# Editing an antibody against a DUF3168 protein

The target is a DUF3168 domain-containing protein from Eikenella: MEKTIIDAIRSALPTVEVYHDFAPDDAGSPLVVLQRVGGAGNLFMDNATPGGYQIRLQLAVWAVSRLEAVSLSLRIEKALAALPGVAPIGAAQADYDPDTELRGMRQDFYVLE

The starting antibody Fv, numbered sequentially along each chain: VH: EVQLVESGGGVVQPGGSLRLSCVASGFKYSPRNMNWVRQAPGKGLEWVAFVRYGGSKKYYAESVRGRFTISRDDSKNTVFLQMDSLRPEDTAIYYCAKLSLEIGVGGTRMVGAHWGQGTLVTVSS VL: QSALTQPASVSGSPGQSITISCTGTTSDIGGTNLISWYQQHPGKAPKAIIFDVSSRASGISNRFSGSKFGNTASLTISGLQAEDEADYYCAAYLSGKTWLFGGGTKVTVL

A model of the two together, with the target as the first chain:
Amino acid sequence: MEKTIIDAIRSALPTVEVYHDFAPDDAGSPLVVLQRVGGAGNLFMDNATPGGYQIRLQLAVWAVSRLEAVSLSLRIEKALAALPGVAPIGAAQADYDPDTELRGMRQDFYVLE
Amino acid sequence: EVQLVESGGGVVQPGGSLRLSCVASGFKYSPRNMNWVRQAPGKGLEWVAFVRYGGSKKYYAESVRGRFTISRDDSKNTVFLQMDSLRPEDTAIYYCAKLSLEIGVGGTRMVGAHWGQGTLVTVSS
Amino acid sequence: QSALTQPASVSGSPGQSITISCTGTTSDIGGTNLISWYQQHPGKAPKAIIFDVSSRASGISNRFSGSKFGNTASLTISGLQAEDEADYYCAAYLSGKTWLFGGGTKVTVL
């Protein structure tokens, strides 16, 4: 399931590196990092037949400029929202990393398996 | 098992030179960022120098700038510290350290630290 | 170049809690969450105990905890044990790509 998410991002942003969990601190920009930060099983009443599994993914785009970060974030949201069982949890939020001086856009998604 | 092994320490007169080596083993790839940290006898830790994988970025503490040169040979997983114009205050145990930082969804975070056993440098007449 | 300020020594009896302070400025402790703590027994290399202000390194007892308020980071050791007798150092990663260490604190278990 996370591979499907990663492949969709890579298809939408073919020149941008996508990392699971962490990028090296000298990774080129722009870059995308995503991490599973939680999840809940969707259980049927009998608990013997799982009906699905909902996970929460956090995603961040890090770029040199605010405009670039926002643009990439919107393209990722569009690409992921087109996937079955994937929905954003609110709008992307701006962030700043003082160590790399990169501008971030962070957004969470629910993903049904 | 991940290991960092320093060598090249010894006794040298003021104004002399030494070259320290740090060999990394047990890593799948050469460590991305490497540091030298020193500890004078009975004193605390002092950061000395930093080198990035490929040697593209190097940083030095002001106390050693212009006298010490950090370098690396990534094909041998080895980091070097060339110490020139040595002074008695450079007397210390020199540690090689992998102080690992990575970029996550929340920005830069520390994800690990590995230290070697140290090599002693003594500068005295 | 300035160092982070730590008390020279702290002591406690077995079972007590002790706290080690690490005080800097807005441009180091106050400006970053890349703050770590290291334990060093005599004749040994330093060992990481806390990363990112409060995250314990792998294999570190939950008796060790970290926090930060303003320009001061703190390491607390609860349930003090004889093996906790060691030197303790804080460190901060600076935006200039350098590390700044504290002067160290000797912990004595009475």

Every structure here is predicted, and every verdict on binding is computed from those structures rather than measured.

## 1. What does heavy-chain p.Val105His + p.Val111Asp do?

The pair is predicted to bind far worse than the start, which remains the working design. Heavy-chain Val105, in CDR-H3, originally rests against target Val33, Leu34, Gln58, Leu59 and Ala60, while Val111 makes no consistent contact. After the edits, the model cannot place the antibody reliably. A larger, polar histidine may fit that mostly hydrophobic patch poorly, but the new aspartate could also be responsible.

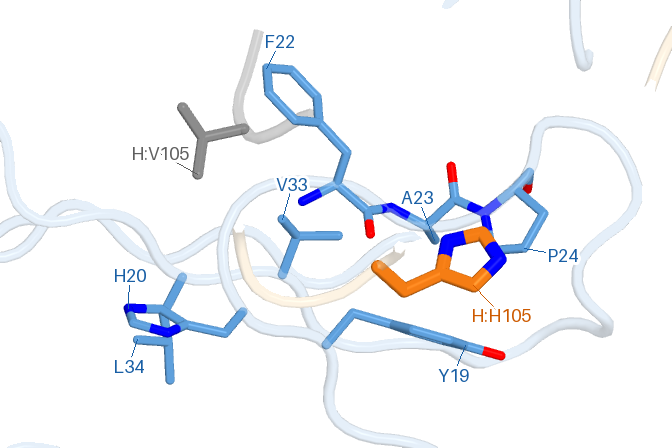
Heavy-chain p.Val105His overlaid on the earlier pose near target Phe22, Val33 and Leu34, with the old side chain gray, the new one orange and the target's residues blue. Each close-up shows one of several predicted models, with close polar atoms joined by dashes; the description keeps to bonds found in a majority of the models.

## 2. How does heavy-chain p.Val105Ala fare?

It is less likely to bind, by the model, and is dropped. Of valine's contacts on the target's strands, alanine retains only Gln58. Removing the branched side chain probably leaves the hydrophobic patch less well covered in this design.

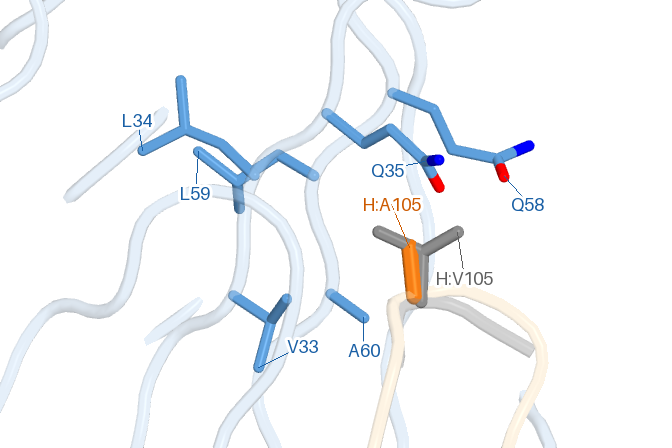
Heavy-chain p.Val105Ala beside target Val33, Leu34, Gln58, Leu59 and Ala60.

## 3. What comes of heavy-chain p.Ile103Met + p.Gly107Ala?

These edits are predicted to impair binding severely, so neither is kept. Heavy-chain Ile103 forms a backbone-to-backbone hydrogen bond with target Ala23 and sits against Asp25, Trp62 and Thr100. Heavy-chain Gly107 only grazes target Trp62 and Asp97. The variant has no dependable pose. Methionine is more flexible than isoleucine and alanine less so than glycine, so either might unsettle CDR-H3.

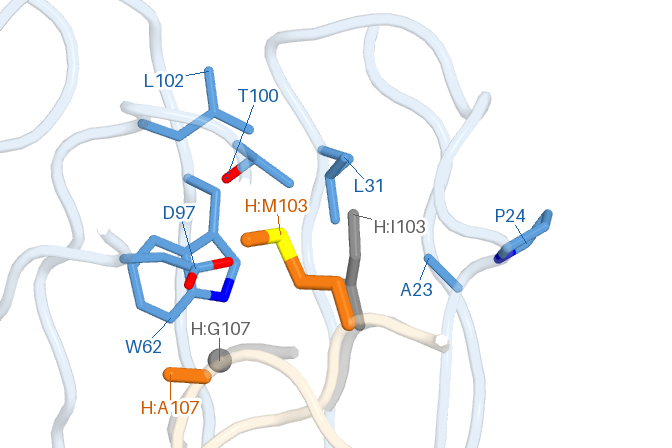
Heavy-chain p.Ile103Met + p.Gly107Ala near target Ala23, Trp62, Asp97 and Thr100.

## 4. What happens with heavy-chain p.Leu101Asn + p.Gly106Trp?

Predicted binding is about the same, and the working design stays. Heavy-chain position 101 trades packing against target Asp25 for a backbone hydrogen bond to it. Where Gly106 brushed target Trp62, tryptophan hydrogen-bonds to Gln58 and leans on Gln58 and Arg106.

Heavy-chain Lys57 also gains a salt bridge to target Glu101, and Val105 reaches target Gln35 and Arg106. However, heavy-chain Arg32, Asn33 and Arg52 lose contacts along the target's Pro24–Asp26 loop. The gains and losses may simply cancel.

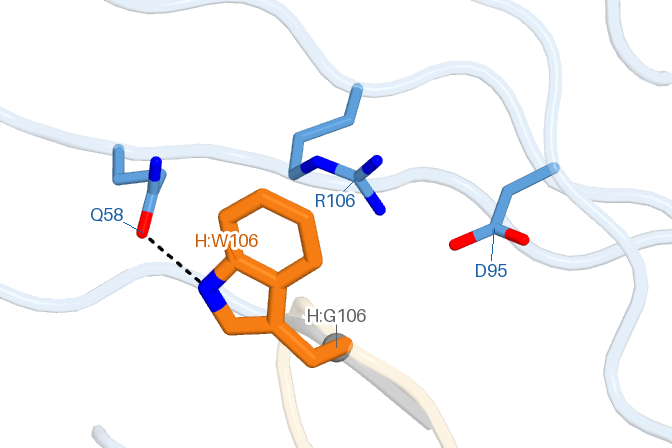
Heavy-chain p.Gly106Trp with target Gln58, Asp95 and Arg106.

## 5. What does the model make of heavy-chain p.Gly107Leu + p.Val111Trp?

This variant is much less likely to bind, by the model, and is set aside. Heavy-chain Gly107 lay just within reach of target Trp62 and Asp97, and Val111 had no regular partner. With both enlarged, no trustworthy pose emerges. The bulk may distort CDR-H3, though neither edit can be blamed individually.

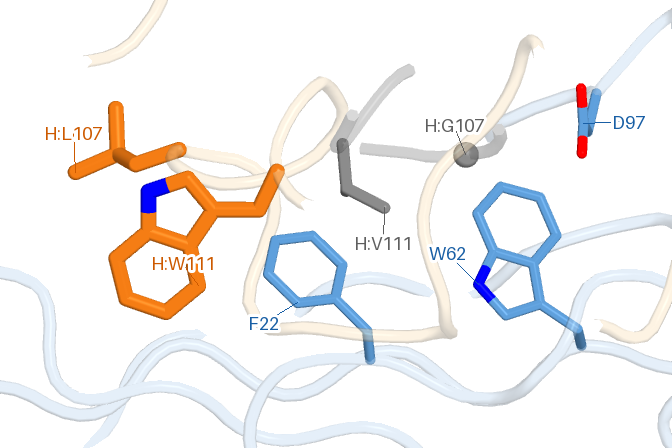
Heavy-chain p.Gly107Leu + p.Val111Trp overlaid on the earlier pose near target Phe22, Trp62 and Asp97.

## 6. Where does heavy-chain p.Arg32Ser + p.Thr108Gly lead?

The result is predicted to bind worse and is not kept. Heavy-chain Arg32, in CDR-H1, lay against target Pro24 and Asp26 and formed a salt bridge with the latter; serine merely skims Asp25. At heavy-chain position 108, glycine keeps the backbone hydrogen bond to target Asp97 but loses threonine's side-chain bond to it and the packing against Asp99.

Neighboring contacts with target Asp25 and Asp26 also disappear. New ones with target Glu101 and Leu31 apparently cannot make up for the looser hold on the acidic loops.

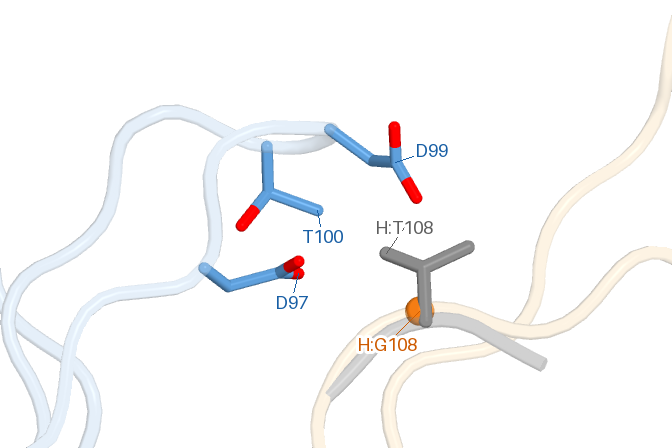
Heavy-chain p.Thr108Gly near target Asp97, Asp99 and Thr100.

## 7. What is the effect of heavy-chain p.Asn33Arg + p.Thr108Asp?

Together they are predicted to improve binding, and the variant becomes the working design. Heavy-chain Asn33 offered a hydrogen bond to target Asp25. The longer, positive arginine forms salt bridges with both Asp25 and Asp99, spanning two target loops. Heavy-chain Asp108, meanwhile, gives up threonine's hydrogen bonds and puts negative charge near target Asp97 and Asp99, which would normally repel.

Nearby, heavy-chain Tyr29 meets target Asp26 as Arg52 leaves it, and Arg32 shifts from target Pro24 toward Thr100 and the Asp25 backbone. Arg33 looks the likelier source of the gain, but the edits are not tested separately.

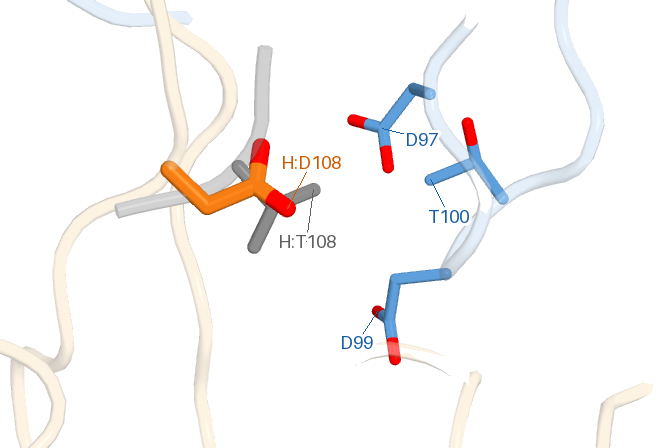
Heavy-chain p.Thr108Asp near target Asp97, Asp99 and Thr100.

## 8. How does heavy-chain p.Tyr29Arg compare?

It is more likely to bind, by the model, and is carried forward. Both tyrosine and arginine lie against target Asp26 from CDR-H1. Light-chain Ser95 picks up contact with target Asp99, while heavy-chain Arg32 lets go of target Thr100. No new salt bridge appears at this step, so the benefit may reflect general attraction to an acidic surface.

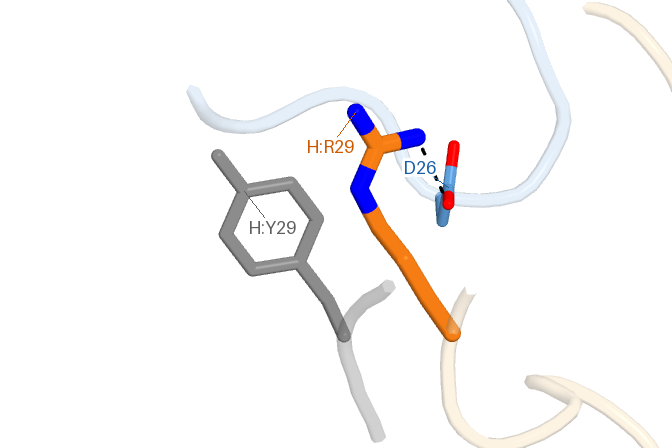
Heavy-chain p.Tyr29Arg next to target Asp26.

## 9. What follows from heavy-chain p.Gly104Met?

This single edit is predicted to impair binding sharply and is discarded. Heavy-chain Gly104 hydrogen-bonds through its backbone to target Trp62, whereas the methionine variant yields no convincing complex. Such a close backbone approach probably leaves little room for a long side chain, or needs a bend that glycine makes easily.

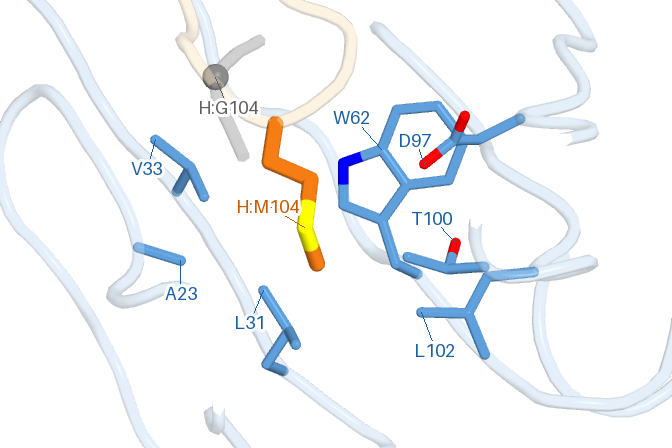
Heavy-chain p.Gly104Met among target Ala23, Leu31, Val33 and Trp62.

## 10. What does light-chain p.Leu34Tyr bring?

The variant is predicted to bind better and takes over as the working design. Neither leucine nor tyrosine at this CDR-L1 position touches the target consistently, and the only shift is that heavy-chain Val105 loses contact with target Leu59. The contacts do not explain the gain.

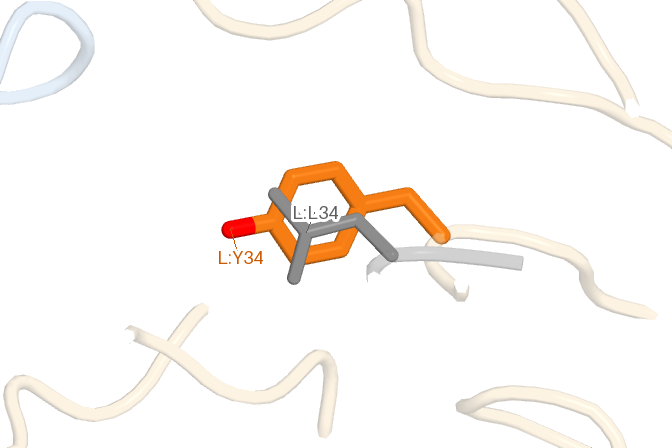
Light-chain p.Leu34Tyr, with no target residue close enough to be drawn.

## 11. How does heavy-chain p.Arg52His turn out?

The model finds it about as likely to bind, so arginine stays. In CDR-H2, Arg52 hydrogen-bonds to the backbone of target Pro98 and Asp99 and forms a salt bridge with Glu101. The shorter, mostly neutral histidine keeps the Asp99 bond and still touches Glu101, without the charge pairing.

Heavy-chain Leu101 gains contact with target Asp99, but heavy-chain Arg33 loses its salt bridges. The even result suggests those bridges are not indispensable, tempering the explanation in step 7.

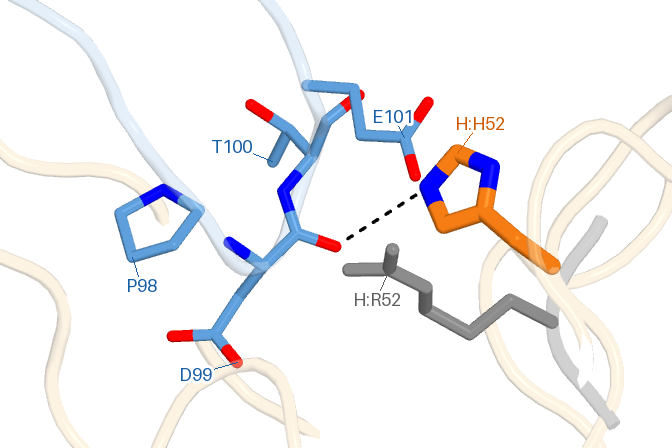
Heavy-chain p.Arg52His beside target Pro98, Asp99, Thr100 and Glu101.

## 12. What does heavy-chain p.Val105Ala do in the current design?

This time predicted binding is essentially unchanged, and valine is retained. Valine here contacts target Val33, Leu34, Gln58, Ala60 and Arg106. Alanine touches Val33, Gln58 and Leu59, and its backbone hydrogen-bonds to Arg106. Heavy-chain Ile103 also reaches target Leu31, and the Gly106 backbone bonds to target Gln58. The loop seems to compensate in a way it did not in step 2, so an edit's cost depends on its surroundings.

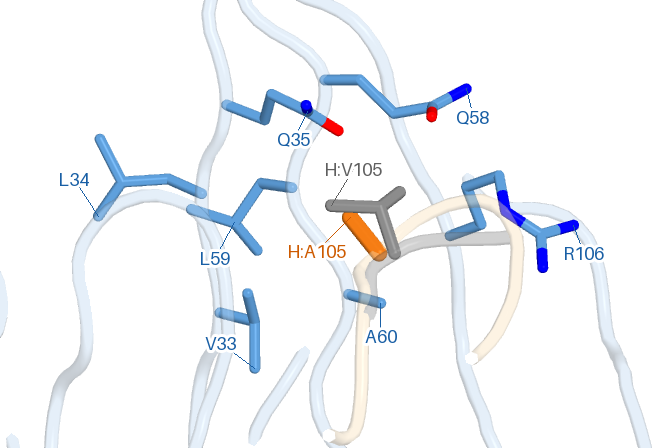
Heavy-chain p.Val105Ala with target Val33, Leu34, Gln58, Leu59 and Arg106.

## 13. What about heavy-chain p.Val105Glu + light-chain p.Ser95Arg?

The combination is predicted to bind much worse and is rejected. Heavy-chain Val105 covered the patch around target Val33 and Leu34, and light-chain Ser95, in CDR-L3, lightly touched target Asp99. The model now settles on no reliable pose. Burying glutamate against hydrophobic residues would be costly, although the arginine's bulk may contribute too.

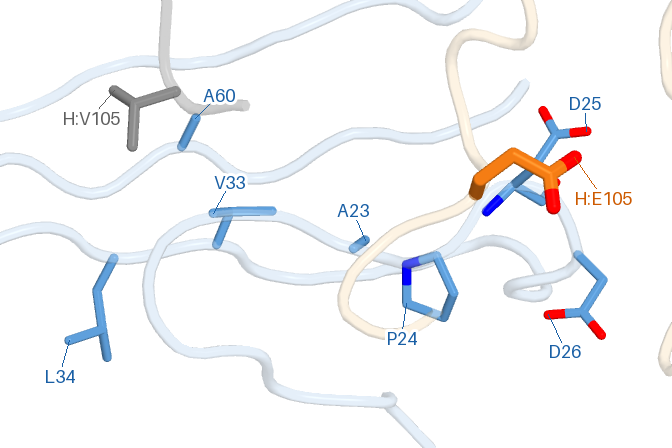
Heavy-chain p.Val105Glu overlaid on the earlier pose near target Val33, Leu34 and Ala60.

## 14. What comes of light-chain p.Ala57Pro?

It is predicted to neither improve nor impair binding appreciably, and alanine stays. This CDR-L2 position has no lasting contact with the target before or after, which may be why proline's rigidity is tolerated.

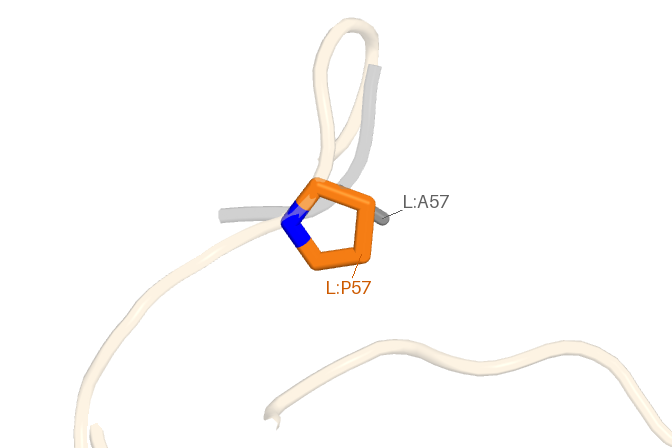
Light-chain p.Ala57Pro, with no target residue near enough to be drawn.

## What does this target want from a binder?

The best design comes from step 10 and is predicted to bind far better than the start. It carries heavy-chain p.Tyr29Arg + p.Asn33Arg + p.Thr108Asp and light-chain p.Leu34Tyr.

Its sequence: VH: EVQLVESGGGVVQPGGSLRLSCVASGFKRSPRRMNWVRQAPGKGLEWVAFVRYGGSKKYYAESVRGRFTISRDDSKNTVFLQMDSLRPEDTAIYYCAKLSLEIGVGGDRMVGAHWGQGTLVTVSS VL: QSALTQPASVSGSPGQSITISCTGTTSDIGGTNYISWYQQHPGKAPKAIIFDVSSRASGISNRFSGSKFGNTASLTISGLQAEDEADYYCAAYLSGKTWLFGGGTKVTVL

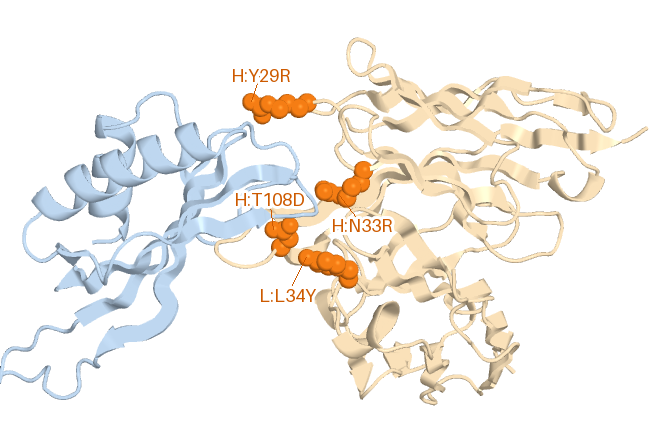
The final complex, with the target pale blue, the binder pale orange and the side chains that differ from the start as orange spheres.

The predictions favor positive side chains facing the target's acidic residues. In the final model, heavy-chain Arg29 pairs with target Glu17, Arg33 with Asp25 and Asp99, Lys98 with Asp25, and Arg52 and Lys57 with Glu101. Heavy-chain Arg32 hydrogen-bonds to the backbone of the target's Asp25 loop, and light-chain Tyr93 and Gly96 to target Asp99. Charge is not an absolute rule: histidine serves about as well at heavy-chain position 52, and heavy-chain Asp108 is accommodated near like charges.

They also favor a compact, nonpolar CDR-H3 tip: heavy-chain Ile103 against target Ala23 and Trp62, Gly104 bonded to Trp62, and a small hydrophobic residue at 105, with valine the safer choice. Tyrosine is preferred at light-chain position 34, for reasons the contacts leave open.

The clearest thing to avoid is bulk at heavy-chain position 104. Polar or charged residues at heavy-chain 105, replacements at 103, 107 or 111, and trimming 32 and 108 also look risky in the predictions, though each was seen only alongside another edit.